# Nanobody substitutions against D,D-heptose 1,7-bisphosphate phosphatase

The target was D,D-heptose 1,7-bisphosphate phosphatase from unclassified Elusimicrobiota.

Target sequence: MTRLQARRRAVFLDRDGVLVREVDYLGHVDRLAVMPGAAAAMKALRAAGFKVVVATNQSGVARGYFSLNRLREIHRELKRRLARSGAKWDALYFSPHGPDSGHSWRKPGIGMLQAACRRFRLDLRACYFIGDSTADVLCARRAGCVPVLVRTGKGGRDGKYRARPEKTCRDLAAAARWILAREKTRHKWV

Starting nanobody, numbered sequentially along the chain: EVQLLESGGGEVQPGGSLRLSCAASGFTLGSSAVSWYRQAPGKQREWVSVIFYGGLTFYAESVKGRFTISRDNAKNTLYLQMSSLRAEDTAVYYCAKGDGGNVLEADYWGQGTLVTVKP

All structures and binding outcomes here were computed, and only experiments could confirm them.

## 1. V103P

The CDR3 substitution V103P was compared with the starting design, and its predicted binding was judged about equivalent. The start could not be placed reliably on the target, whereas the variant set its proline ring against target F94, a strand residue. That nonpolar contact brought no clear advantage, and the start remained the running best.

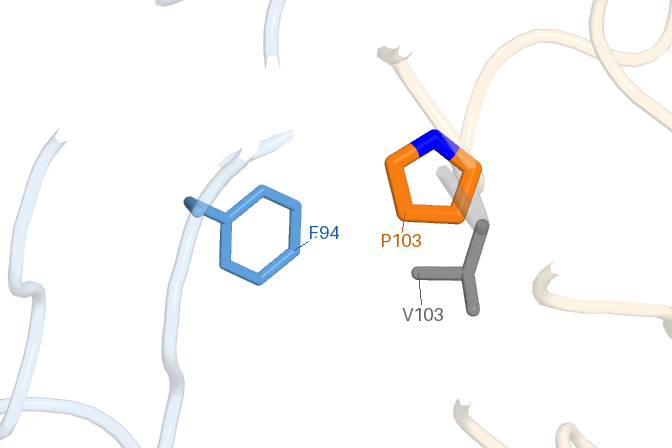
V103P beside target F94, with the old side chain in gray, the new one in orange and the target in blue. Only one of the repeated predictions is pictured each time, with dashes for its possible hydrogen bonds; the text follows the consensus of the predictions, so the two can differ.

## 2. S31D/L104F

For predicted binding, S31D/L104F was beneficial. The binder now took up a defined position, with F104 in CDR3 resting against the target's helical residues L68 and R72. D31 in CDR1 only grazed target W105 and R118. A phenyl ring plausibly suited the leucine and the arginine's hydrocarbon stem, although neither substitution was tested alone. Both were carried forward.

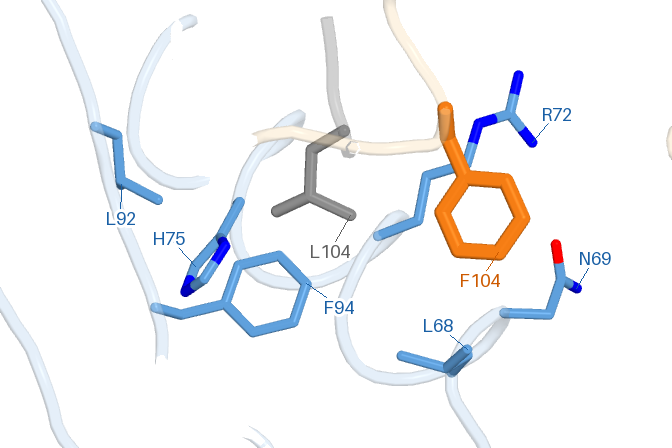
L104F among target L68, N69, R72, H75, L92 and F94.

## 3. F58Y/G101L

The prediction for F58Y/G101L was greatly weakened binding relative to the running best. F58 in CDR2 had occupied a nonpolar patch of target V61, L68 and P96, while G101 in CDR3 had skimmed the target strand from L92 to F94. The variant had no dependable binding geometry. A buried hydroxyl or a leucine crowding the strand could each have been responsible, and neither was kept.

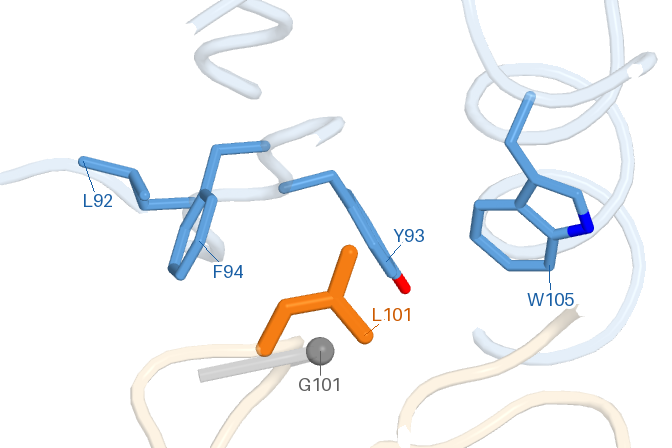
G101L with target L92, Y93, F94 and W105.

## 4. E105G

What E105G produced in the model was weaker binding. The CDR3 glutamate had lain at the fringe of target R76 and K79, and without it the binder's placement became uncertain. Such faint contacts explained little, though lost charge attraction or a more flexible loop may have mattered. The binder kept E105.

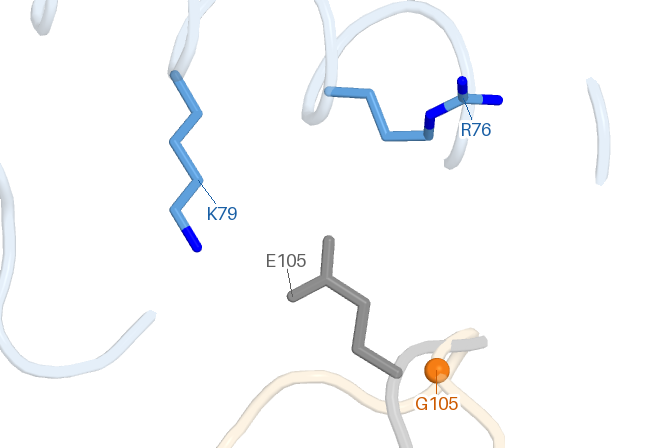
E105G with target R76 and K79.

## 5. Y53P

With Y53P, the modelled complex seemed more tightly bound. At this CDR2 position, tyrosine and proline both lay against target W105 and made a backbone hydrogen bond with target H97. Elsewhere, binder D107 gained a salt bridge to target R119. Proline may have held the loop in a suitable shape while still offering a nonpolar face to the tryptophan. This variant became the running best.

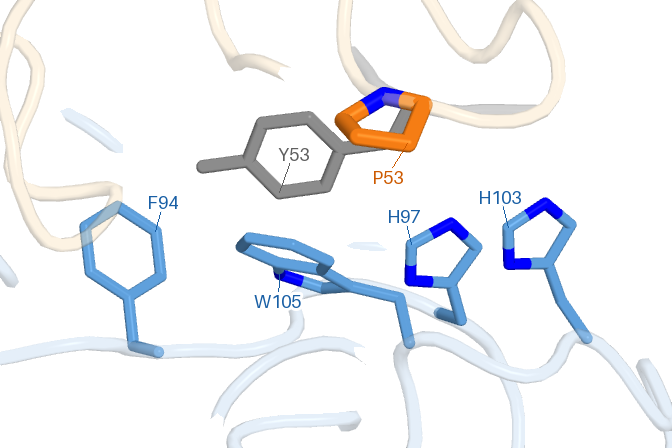
Y53P with target F94, H97, H103 and W105.

## 6. D31Y

Against the running best, the predicted outcome for D31Y was a wash. Aspartate and tyrosine alike only brushed target W105 and R118, suggesting that this CDR1 side chain was too peripheral for charge or size to matter much. The binder retained D31.

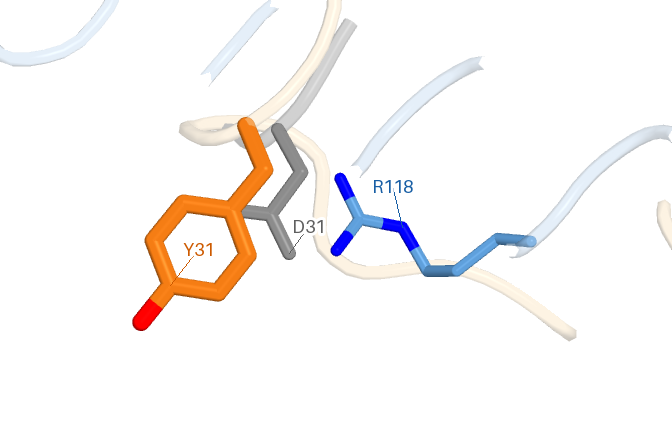
D31Y near target R118.

## 7. F58L/D99E

When F58L/D99E was assessed against the running best, its computed binding was worse. Binder L58 still met target V61 and L68 but no longer reached P96. In CDR3, E99 preserved the aspartate's close contact and salt bridge with target R119, while binder D107 lost its bridge to that arginine. Poorer coverage of the nonpolar patch was a plausible cause, but the two effects could not be separated. The pair was dropped.

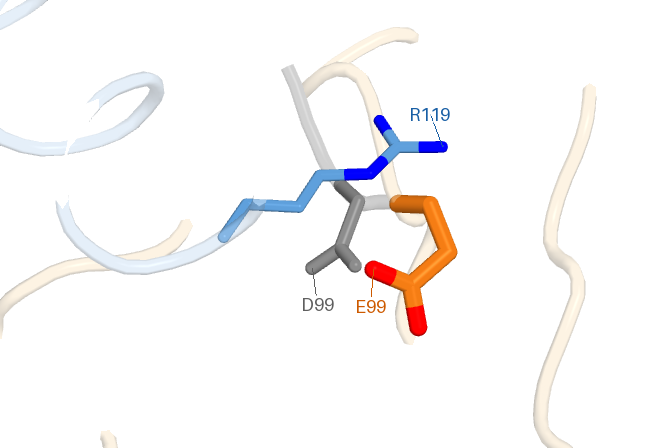
D99E beside target R119.

## 8. P53S/G101M

For binding to the target, P53S/G101M was predicted to be very harmful. Serine gave up the proline's contacts with target H97 and W105, making a backbone hydrogen bond with target H103 instead. Methionine leaned on target W105 but lacked the glycine's light contact with the L92 to F94 strand. A loosened CDR2, a displaced CDR3 or both may have been at fault, and the running best stood.

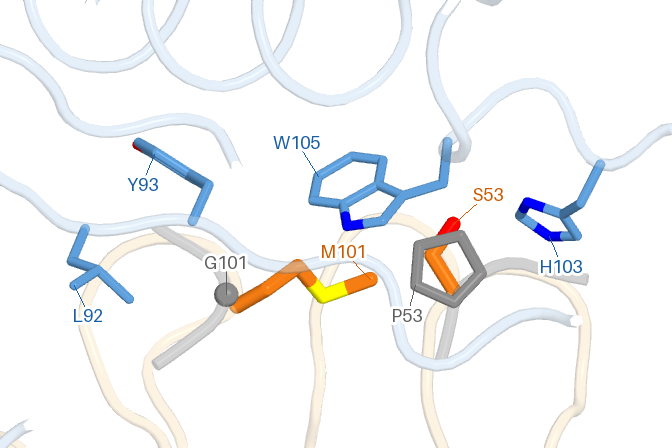
P53S/G101M with target L92, Y93, H103 and W105.

## 9. N102D/V103P

For N102D/V103P, the computed call was improved binding. Binder residue 102 shifted from target L92 to F94, and P103 settled against that same ring, which valine had scarcely reached. Binder D99 gained a backbone hydrogen bond with target Y93, while binder D107 lost its salt bridge to target R119.

CDR3 appeared to fit the strand more closely. Because V103P alone had made no clear difference in the starting design, the gain could have come from D102, from the pairing, or from proline acting in a changed background. Both substitutions were carried forward.

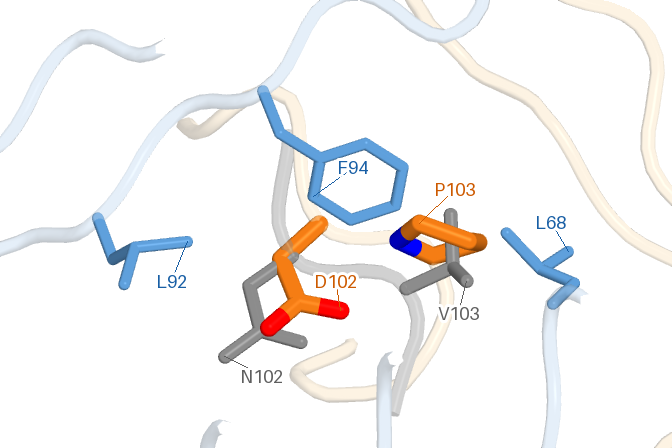
N102D/V103P with target L68, L92 and F94.

## 10. G101L/F104Y

G101L/F104Y produced weaker predicted binding. Binder L101 pressed on target F94, where glycine had only skimmed the surface, and binder D102 lost its contact with that ring. Y104 left the phenylalanine's site on target L68 and R72 and merely brushed R76. Added bulk may have pushed CDR3 out of position, though either substitution could have contributed. Neither was adopted.

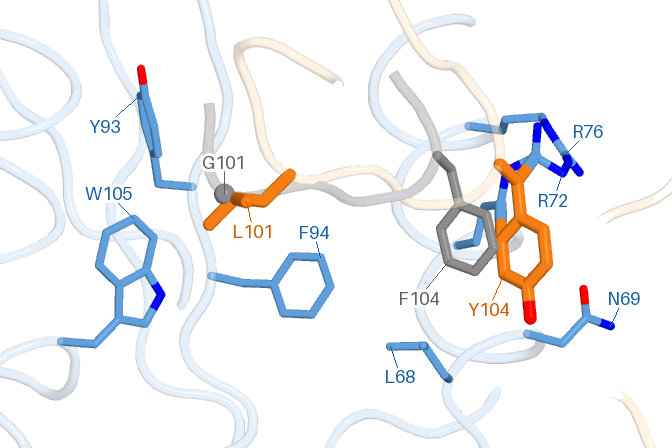
G101L/F104Y with target L68, N69, R72, R76, Y93, F94 and W105.

## 11. P53S/F104Y

With P53S/F104Y, the modelled complex seemed far more loosely bound. Serine again exchanged the proline's contacts with target H97 and W105 for a hydrogen bond to target H103. This time binder Y104 stayed against target L68 and R72, as phenylalanine had. The contacts made serine the likelier cause, without clearing the tyrosine, and the pair was discarded.

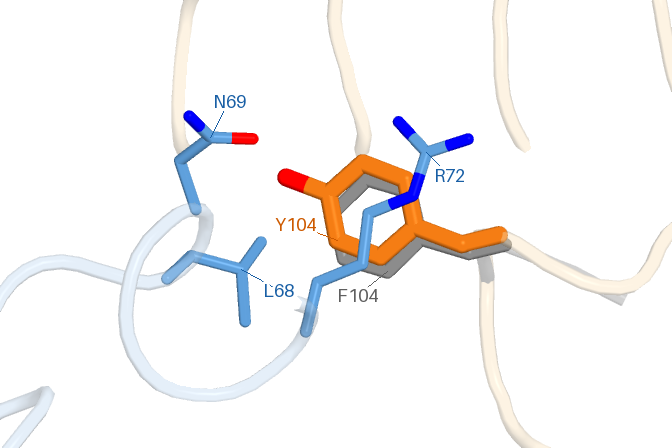
F104Y with target L68, N69 and R72.

## 12. L56Y/D102G

The predicted outcome for L56Y/D102G, relative to the running best, was a large loss. L56 in CDR2 had covered target P96 and H97, whereas tyrosine lay against target H97 and S101. In CDR3, glycine reduced the aspartate's close contact with target F94 to a glancing approach to L92 and F94. Binder D107 regained its salt bridge to target R119, which apparently could not offset the poorer fit at P96 and F94. The running best was unchanged.

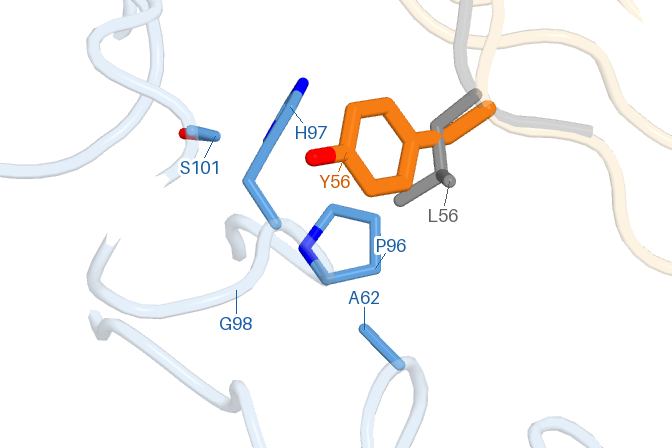
L56Y with target A62, P96, H97, G98 and S101.

## 13. D99Q

D99Q was weighed against the running best, and its predicted binding was about the same. Glutamine preserved both the backbone hydrogen bond with target Y93 and the contact with target R119. A negative charge at binder position 99 therefore seemed dispensable in this background, despite the neighboring arginine. The aspartate stayed.

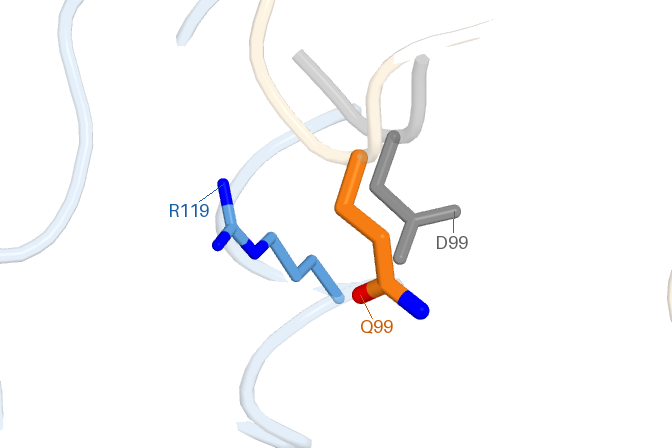
D99Q beside target R119.

## 14. P53L/D99E

For computed binding, P53L/D99E was severely detrimental. Leucine reproduced the proline's contacts with target H97 and W105. Binder E99 remained against target R119 but lost the backbone hydrogen bond with target Y93. These modest changes did not readily explain so large a drop. Losing proline's backbone constraint may have contributed, as may the glutamate, and neither substitution was kept.

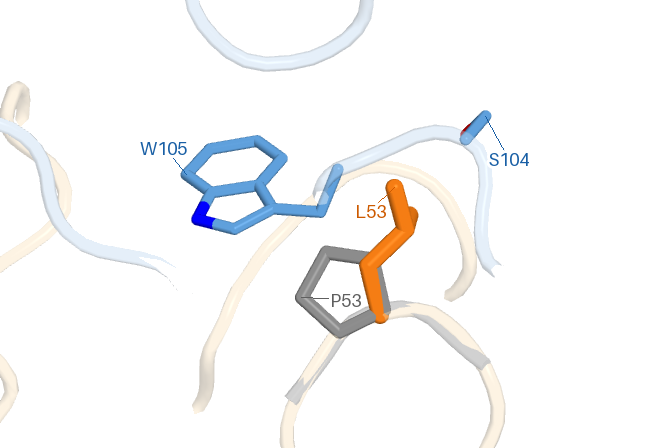
P53L with target S104 and W105.

## 15. G54H

The call for G54H was weakened predicted binding. Glycine in CDR2 had made only slight contact with target H103, whereas histidine lay directly against it. The added contact thus failed to account for the result. The loop may have needed glycine's small size or its access to unusual backbone angles, and the binder kept G54.

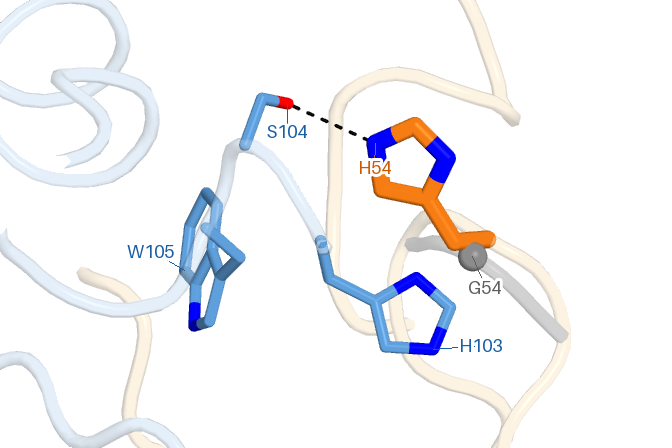
G54H with target H103, S104 and W105.

## 16. S32Y/A33I

What S32Y/A33I produced was tighter predicted binding. Neither small CDR1 residue had engaged the target consistently. Now Y32 hydrogen-bonded to target R118, and I33 rested against target W105. Binder D31 also gained a backbone hydrogen bond with R118, while binder E105 lost a salt bridge to target K79. The larger side chains probably spanned a gap, bringing a polar group to the arginine and hydrocarbon to the tryptophan, though their separate contributions were unknown. Both were kept.

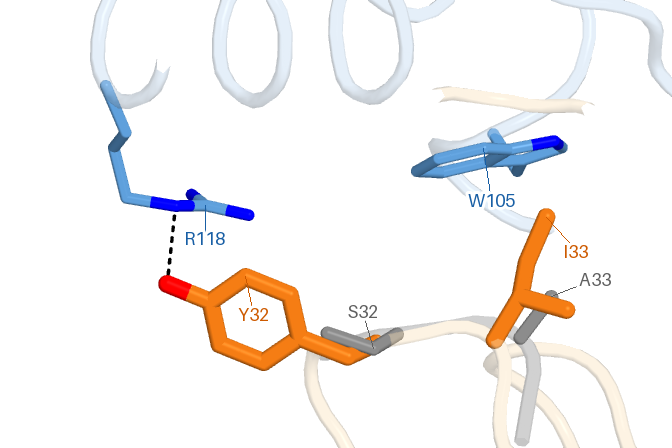
S32Y/A33I with target W105 and R118.

## The resulting design and what the target favored

Variant 16 was the overall best, carrying S31D/S32Y/A33I/Y53P/N102D/V103P/L104F. Its predicted binding was far better than that of the start, and its interface was modelled with moderate confidence.

Final sequence: EVQLLESGGGEVQPGGSLRLSCAASGFTLGDYIVSWYRQAPGKQREWVSVIFPGGLTFYAESVKGRFTISRDNAKNTLYLQMSSLRAEDTAVYYCAKGDGGDPFEADYWGQGTLVTVKP

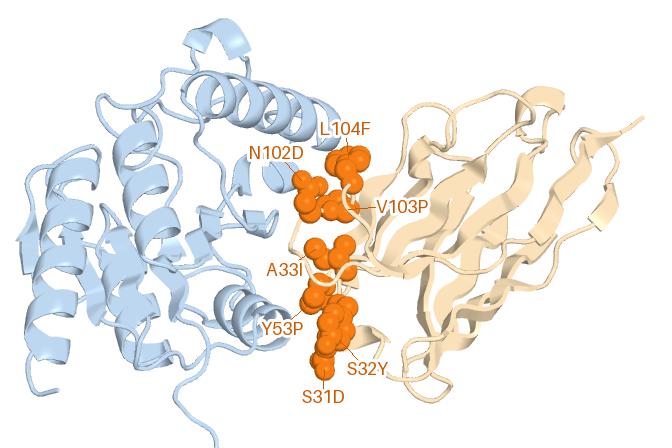
The whole final complex, with the target in pale blue, the binder in pale orange and the side chains that differ from the start as orange spheres.

The predictions favored nonpolar coverage of target V61, L68, F94, P96 and W105. On the binder, F58 spanned V61, L68 and P96, F104 met L68 and R72, and L56 covered P96 and H97. Binder F52 lay against target F94 and P96, and framework W47 against L68, although neither was varied. In CDR1, the favored pairing was a hydrogen-bonding Y32 for target R118 with a hydrophobic I33 for target W105.

Loop shape also seemed to matter. Proline was the preferred residue among those tried at binder position 53, and D102 with P103 suited target F94. The predictions also favored keeping glycine at binder positions 54 and 101. In the final model, G54 made a backbone hydrogen bond with target H103, and G101 paired backbone to backbone with target L92 and F94. Binder position 31 tolerated tyrosine and position 99 tolerated glutamine when tested.

The predictions argued directly against G54H and E105G. They also disfavored variants with bulky residues at binder position 101, serine or leucine at 53, tyrosine at 56, 58 or 104, leucine at 58, glutamate at 99 or glycine at 102, although that evidence came only from paired substitutions. The salt bridge from binder D107 to target R119 came and went without tracking the outcome, so the predictions favored close nonpolar fit and backbone hydrogen bonding over pursuit of that charge pair.